# Nanobody mutations against a Paenibacillus DUF2945 domain-containing protein

Target, the DUF2945 domain-containing protein from Paenibacillus: MSKFKKGDAVQWTSQGQGRTTTKRGTVHIKVLAMRNPGHFLPEGTKKSHIKFDLRVAEFERFIIAVPRGGKSQIIDYYCPRPSLLQLVEEGDNQ

Starting nanobody, numbered sequentially along the chain: QVQLVESGGGLVQVGGSLRLSCVVSGSVPGGYVLGWYRQAPGKRREMVADIFPNGSTNYAGSVKGRFTISRDNAKKTSYLQMNNVKPEDTGVYYCRLLGSRLYWGQGTQVTVSS

Computed backbone of the complex, before any changes:
Amino acid sequence: MSKFKKGDAVQWTSQGQGRTTTKRGTVHIKVLAMRNPGHFLPEGTKKSHIKFDLRVAEFERFIIAVPRGGKSQIIDYYCPRPSLLQLVEEGDNQ
Amino acid sequence: QVQLVESGGGLVQVGGSLRLSCVVSGSVPGGYVLGWYRQAPGKRREMVADIFPNGSTNYAGSVKGRFTISRDNAKKTSYLQMNNVKPEDTGVYYCRLLGSRLYWGQGTQVTVSS
């Protein structure tokens, strides 16, 4: 059974430039092992919005659509190691 | 506090149309993704559609071409236009908001009858 499915809200922590950041987004699609992830991005996705290498892998991965936030209307696409992904915690609806 | 209130559910005949609305109340900083998810009896909740702050959309394959998600950012509202409905569209439809946290509405029942 796949760990995540399309639409799941996921987050992960990454490190760079001496900083730890948490990114959040929705699972866009699962990419099976040995499939080219470029074939599964939305049509017209700009290369500058693709935040991972378009290479095949020997394991399944998930493309995550991440809004940049703030005043930006840009959606970036990530493909982190599946072991880093966690479901986003639900907030208090009262 | 963030609350999501769905409306517009009900009984609809096969082939008919229905429009769902979801109003977000409370303060949600930054951009957020709005979506519609549904759950039929005895099944897991599934994605129907997401709409991002820039208006781009993502649909489940089973609804693509029949349903349209839209949003009005000024009114903090998302809409799901359901056209050509089928019996398998029956279920509870939940509004979802993804910001720094994930929020769900209470759900609105849609029942497709022949």
């Amino acid at each position: 059974m796949s760990k995540f499915k399309k639409g799941d809200a996921v987050q992960w922590t990454s490190q760079g430039q001496g900083r730890t950041t948490t990114k959040r987004g929705t699972v866009h699609i699962k990419v099976l092992a040995m499939r080219n992830p470029g074939h599964f991005l939305p049509e017209g996705t700009k290369k500058s919005h693709i935040k991972f290498d378009l290479r095949v892998a020997e394991f399944e991965r998930f493309i995550i659509a991440v809004p940049r936030g703030g005043k930006s209307q840009i959606i970036d696409y990530y493909c982190p190691r599946p072991s880093l992904l966690q479901l986003v915690e639900e907030g208090d609806n009262q | 506090q963030v609350q999501l209130v769905e409306s517009g559910g009900g009984l609809v005949q096969v082939g008919g149309s229905l429009r769902l609305s979801c109003v977000v109340s409370g303060s949600v900083p930054g951009g957020y993704v709005l979506g519609w998810y549904r759950q039929a009896p005895g099944k897991r909740r599934e994605m129907v559609a997401d709409i991002f702050p820039n208006g781009s959309t993502n649909y489940a394959g089973s609804v693509k071409g029949r349903f349209t998600i839209s949003r009005d950012n000024a009114k903090k509202t998302s809409y799901l236009q359901m056209n050509n409905v089928k019996p398998e569209d029956t279920g509870v439809y939940y509004c979802r908001l993804l910001g720094s946290r994930l929020y769900w509405g209470q759900g609105t029942q849609v029942t497709v009858s022949s």

All structures and outcomes here are computed predictions, untested by experiment.

## CDR1

The first variant carried Gly31Pro, replacing a glycine that grazed target Gly70. Introducing it kept predicted affinity about the same. Proline rested against target Gly69, apparently to little benefit, and the starting design remained the reference.

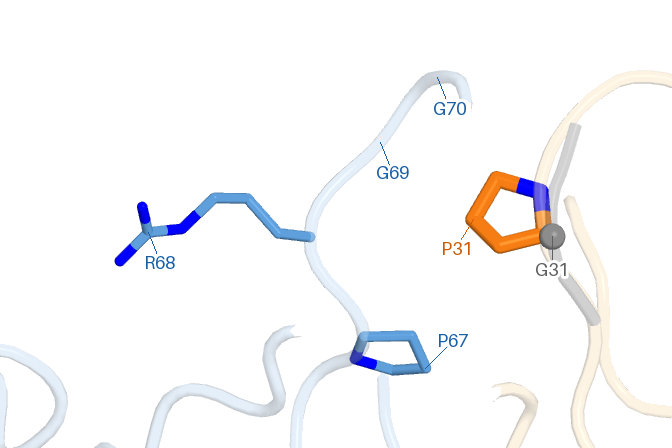
Gly31Pro near target Pro67, Arg68, Gly69 and Gly70, with the old side chain in gray, the new one in orange and target residues in blue. Throughout, dashed lines are the polar contacts of just the one model drawn; the text counts only contacts that most of the models share.

Tyr32Phe removed the hydroxyl from a residue with no stable target contact. Were the binder to take it on, no change in binding would be expected. Phenylalanine likewise made no lasting contact, and the mutation was not kept.

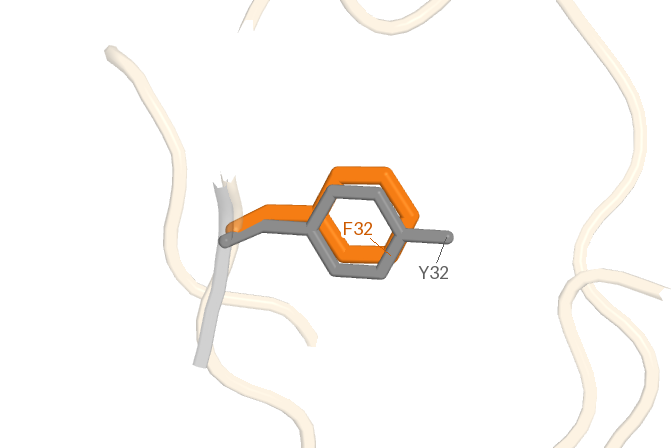
Tyr32Phe, with no target residue close enough to be drawn.

Val33Tyr enlarged a side chain that lay against target Pro67. The computed binding call was a large loss, and valine stayed. The complex could not be modelled with confidence, possibly because an aromatic ring did not fit the space beside Pro67.

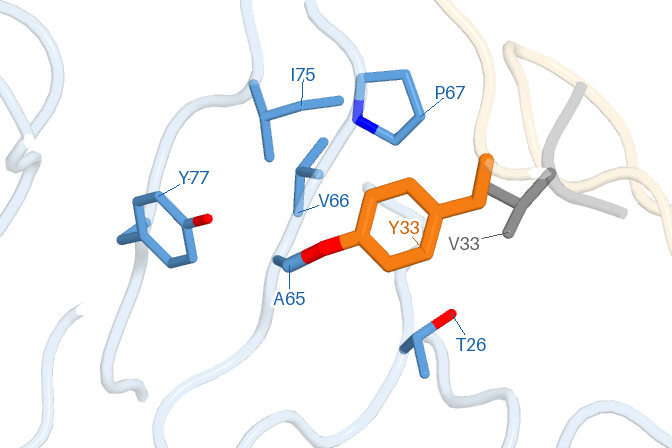
Val33Tyr among target Thr26, Ala65, Val66, Pro67, Ile75 and Tyr77.

## Contacts across the CDR loops

Val33Thr, Pro53Ile (CDR2) and Ser100Arg (CDR3) were introduced together. Val33 and Pro53 had both rested on target Pro67, while the Ser100 backbone hydrogen-bonded to target Arg24. The variant was predicted to bind more avidly and became the reference. Thr33 only brushed Pro67, Ile53 lightly touched target Ser72 and Gln73, and Arg100 kept the backbone bond. Binder Tyr103 gained contact with target Asp92. These contacts did not clearly explain the gain, and no single mutation could be credited.

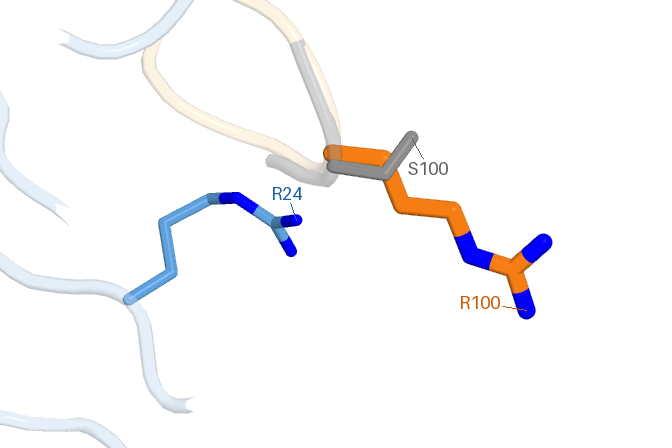
Ser100Arg beside target Arg24.

Arg100Pro altered the residue whose backbone bonded to target Arg24. The predicted outcome for target engagement was a loss, so arginine was retained. The bond survived, and binder framework residue Trp104 gained packing against target Glu90. The contacts thus offered no explanation, although proline may have restricted CDR3 unfavorably.

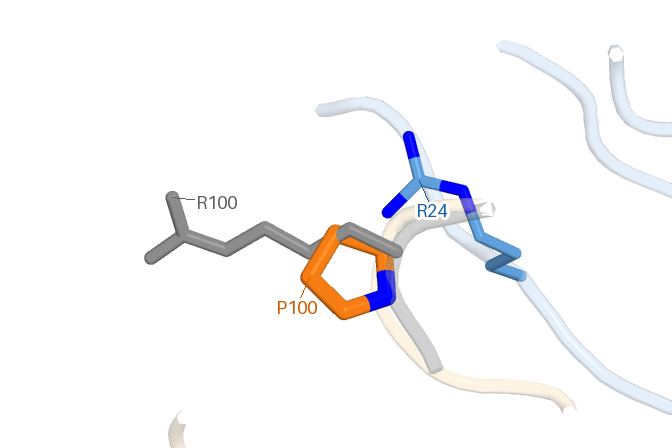
Arg100Pro beside target Arg24.

Gly99Trp replaced a CDR3 glycine in marginal contact with target Arg24. Introducing it raised predicted affinity, and the variant became the reference. Tryptophan also only grazed Arg24, while binder Trp104 gained packing against target Glu90. That packing had also appeared with Arg100Pro, so an indirect effect on loop shape may have mattered more.

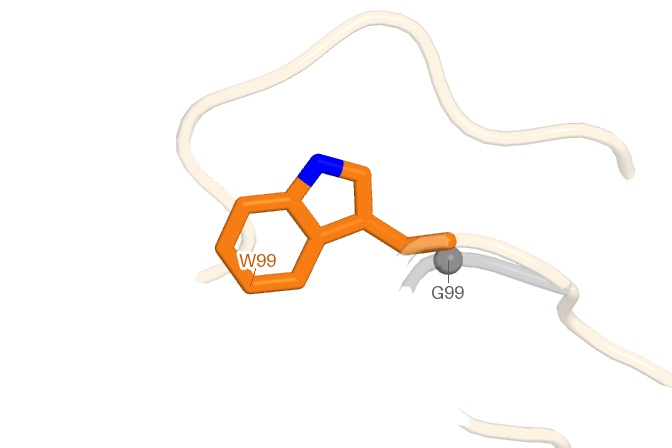
Gly99Trp, with no target residue near enough to be shown.

The next variant combined Asn54Glu and Asn58Asp in CDR2 with Leu102Tyr in CDR3. Asn54 had hydrogen-bonded to the backbone of target Gln73, and Asn58 to target Lys6 and the His28 backbone. Leu102 had lain against target Ala9 and paired backbones with target Glu89 and Gly91. Were the binder to take on all three, a large loss of binding would be expected, and none was adopted. No reliable complex emerged. Losing the amide donor at 54 or crowding Ala9 could have contributed, but the effects were inseparable.

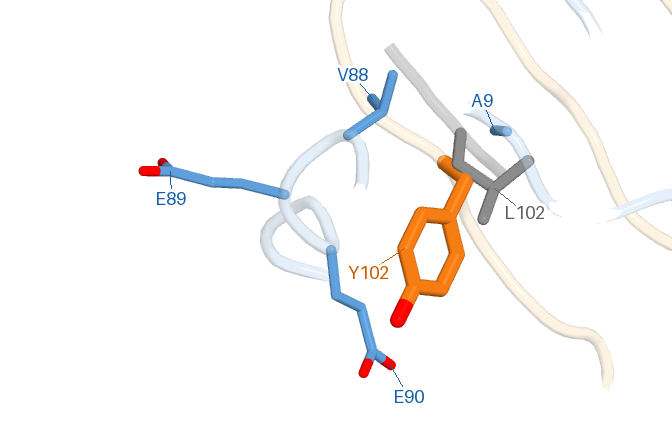
Leu102Tyr near target Ala9, Val88, Glu89 and Glu90.

Gly31Pro was tried again on the current reference, where the CDR1 glycine brushed target Pro67. The computed binding call was no change, and glycine stayed. Proline packed against target Pro67 and Gly69, while binder Arg44 came near the similarly charged target Lys5. Extra contact at this edge again appeared to bring no net benefit.

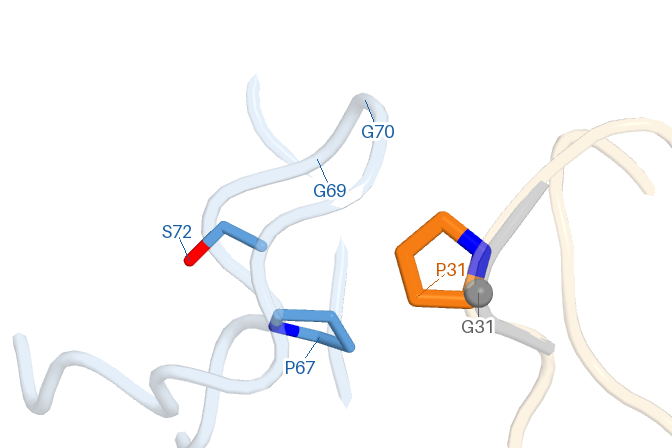
Gly31Pro near target Pro67, Gly69, Gly70 and Ser72.

Arg101Ser shortened a CDR3 side chain that lay along target Glu90 and Gly91. The variant was predicted to bind less avidly than the reference and was dropped. Serine made only glancing contact with target Val88 through Gly91. This acidic loop probably favored arginine for both its reach and its positive charge.

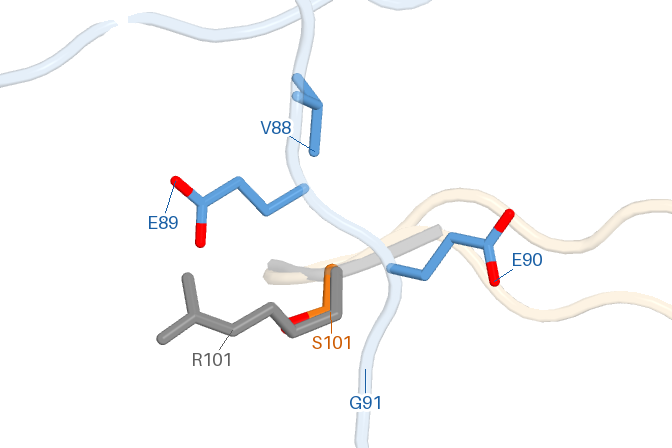
Arg101Ser beside target Val88, Glu89, Glu90 and Gly91.

## CDR2 and the neighboring loops

Asn58Asp was then made alone, at the CDR2 residue that hydrogen-bonded to target Lys6 and the His28 backbone. The predicted outcome for target engagement was an improvement, and this variant became the reference. Aspartate formed a salt bridge with Lys6 and a hydrogen bond with His28, although binder Tyr59 lost its backbone bond to Lys6. Adding a complementary charge without changing side-chain size likely outweighed that loss. The earlier triple variant had therefore probably suffered from Asn54Glu, Leu102Tyr or both.

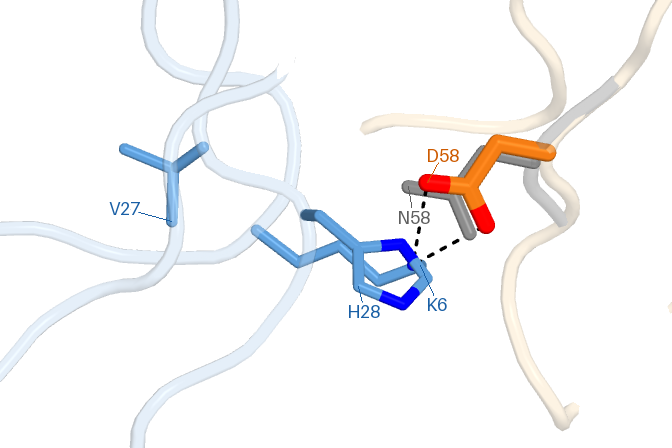
Asn58Asp near target Lys6, Val27 and His28.

Asn54Gln lengthened the amide side chain that packed against target Gln73 and bonded to its backbone. Introducing it lowered predicted affinity, so asparagine was kept. Glutamine lay against target Ser72 and Gln73 but made no hydrogen bond, suggesting that the extra methylene misplaced the amide. Binder Phe52 gained contact with target Pro67, while binder Leu98 lost contact with target Gly25.

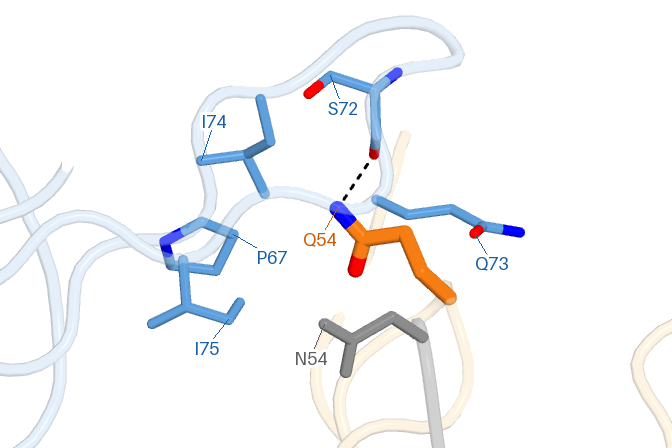
Asn54Gln near target Pro67, Ser72, Gln73, Ile74 and Ile75.

Ile53Pro, Trp99Gly and Arg100Ser together restored three starting residues. Ile53 had brushed target Ser72 and Gln73, Trp99 had grazed target Arg24, and Arg100 had bonded to Arg24 through its backbone. Were the binder to revert in this way, a loss of binding would be expected, and the reference stood. Pro53 returned to target Pro67 and Gly99 still grazed Arg24, but Ser100 lacked the backbone bond. The result was consistent with the earlier benefit of Trp99, without isolating it.

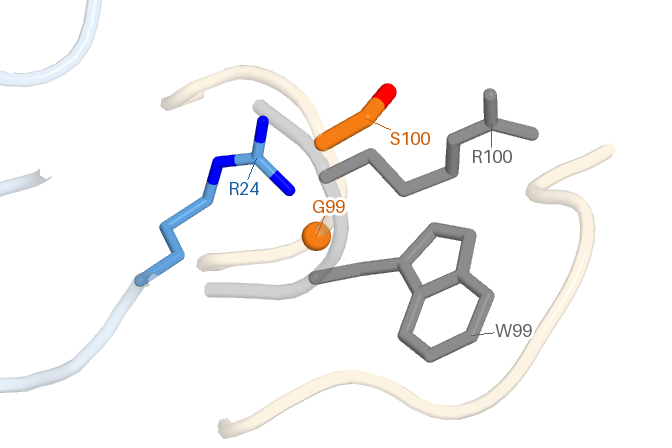
Arg100Ser and Trp99Gly beside target Arg24.

Gly31Asp added a charge in CDR1, where glycine lightly touched target Pro67 and Gly70. The computed binding call was no change, and the mutation was left out. Aspartate packed against target Gly69 and hydrogen-bonded to its backbone. As with proline, a new contact at this probably exposed position seemed to count for little.

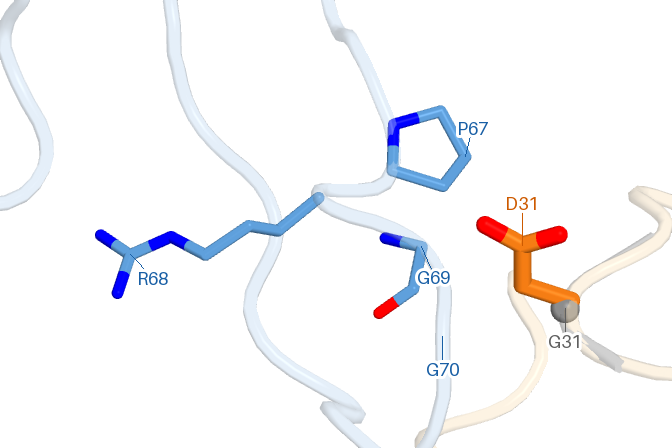
Gly31Asp near target Pro67, Arg68, Gly69 and Gly70.

Ile53Asn put a polar side chain at a CDR2 position in slight contact with target Ser72 and Gln73. The variant was predicted to bind about as well as the reference, which kept isoleucine. Asparagine skimmed target Pro67, Ser72, Gln73 and Ile75, and binder Asn54 gained packing against Ile75. Position 53 apparently did not need to be hydrophobic.

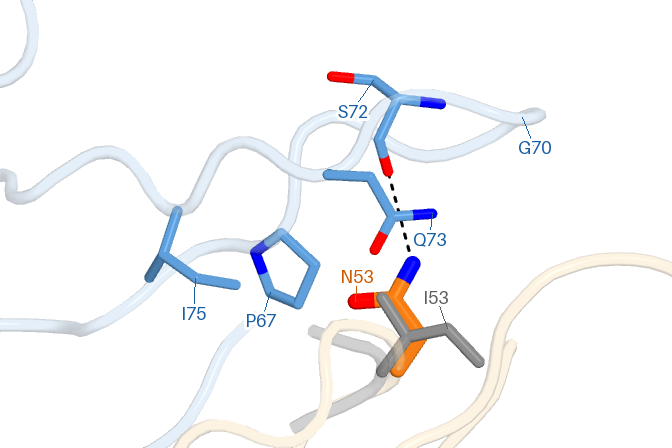
Ile53Asn near target Pro67, Gly70, Ser72, Gln73 and Ile75.

## CDR3

Arg96Gly, Arg100Leu and Tyr103Arg were made together. Arg96 had hydrogen-bonded to the backbone of target Gly7, the Arg100 backbone had bonded to target Arg24, and Tyr103 had covered target Gly91. The predicted outcome for target engagement was a large loss, and all three were discarded. Both hydrogen bonds disappeared, and Arg103 only brushed target Gly91 and Asn93. Binder Leu98 and Trp104 also lost packing against target Arg24 and Glu90, respectively. CDR3 appeared to have loosened broadly, though no one mutation could be blamed.

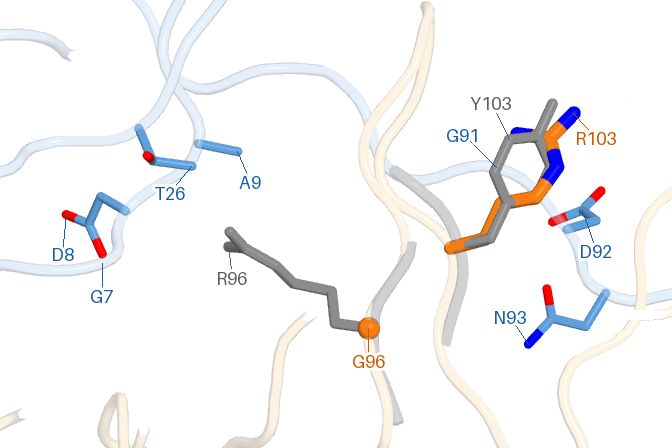
Tyr103Arg and Arg96Gly near target Gly7, Asp8, Ala9, Thr26, Gly91, Asp92 and Asn93.

Tyr103Gln alone replaced the tyrosine lying against target Gly91. Introducing it lowered predicted affinity, and tyrosine was retained. Glutamine held no stable contact, and packing against target Glu90 passed from binder Arg101 to Leu102. A flat ring probably suited the exposed glycine backbone better than a flexible polar chain.

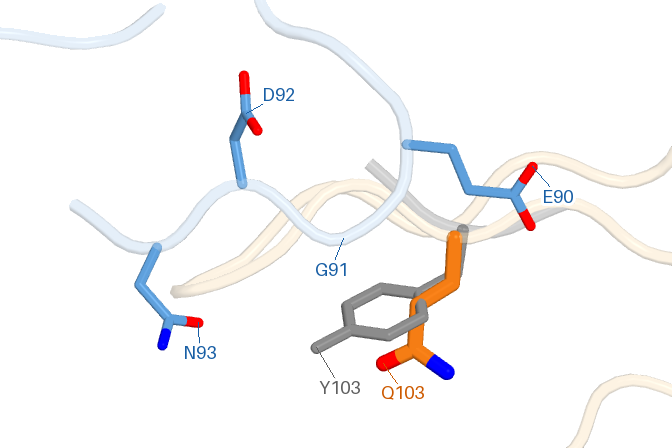
Tyr103Gln near target Glu90, Gly91, Asp92 and Asn93.

## The ends of CDR2

Tyr59Ile changed a residue that now only grazed target Lys6. Were the binder to take it on, no change in binding would be expected, and it was not carried forward. Isoleucine touched Lys6 just as lightly, while binder Tyr103 gained contact with target Asp92. The aromatic ring at 59 seemed dispensable.

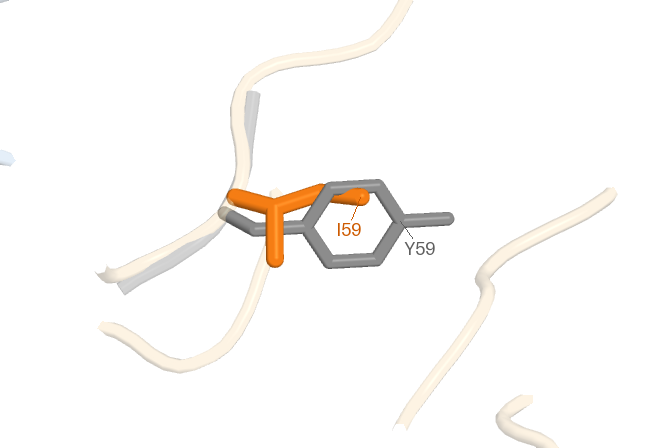
Tyr59Ile, with no target residue within drawing range.

Asp50Glu extended a side chain that scarcely reached target Thr26. The computed binding call was no change, so aspartate stayed. Glutamate packed against Thr26 and hydrogen-bonded to it. Binder Arg96 also bonded to Thr26, and binder Phe52 gained contact with target Pro67. The cost of desolvating and ordering a longer charged side chain may have offset these additions.

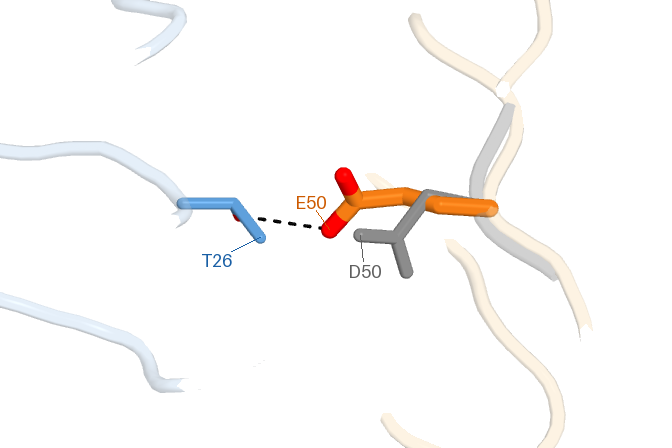
Asp50Glu beside target Thr26.

## The whole interface

The best design carried Val33Thr, Pro53Ile, Asn58Asp, Gly99Trp and Ser100Arg. It was predicted to bind far better than the starting nanobody, with a confidently modelled interface.

Final nanobody: QVQLVESGGGLVQVGGSLRLSCVVSGSVPGGYTLGWYRQAPGKRREMVADIFINGSTDYAGSVKGRFTISRDNAKKTSYLQMNNVKPEDTGVYYCRLLWRRLYWGQGTQVTVSS

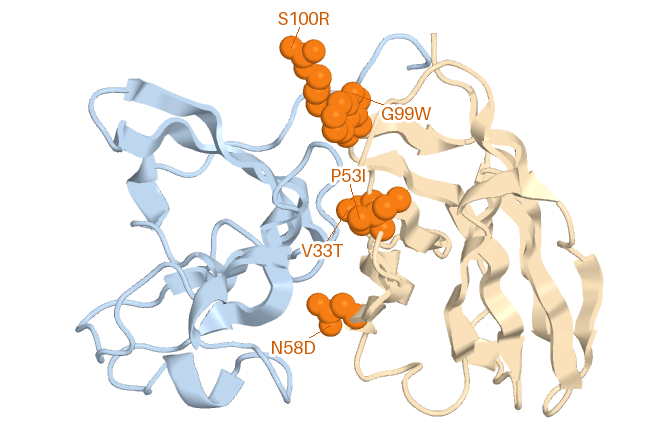
The final complex, with the target in pale blue, the binder in pale orange and side chains that differ from the start as orange spheres.

The predictions favored a binder whose CDR3 followed the target's acidic loop. This called for a long, positive Arg101 by target Glu89 and Glu90, and an aromatic Tyr103 over target Gly91. They also favored tryptophan over glycine at binder position 99 and arginine over proline at 100, for reasons the contacts left unclear. In CDR2, they favored a negative Asp58 against target Lys6 and His28, and the short amide of Asn54 against the target Gln73 backbone.

Other modelled contacts were never tested singly. Binder Tyr37 and Arg96 bonded to the target Gly7 backbone, and Leu102 paired backbones with target Glu89 and Gly91. Binder Trp104 held target Glu90, while Met47, Phe52 and Leu98 supplied nonpolar packing.

Binder positions 31, 32, 50, 53 and 59 tolerated the single mutations tried, and added contacts there brought no predicted gain. The predictions argued against a bulky ring at 33, a longer side chain at 54, proline at 100, a small residue at 101 and loss of the ring at 103.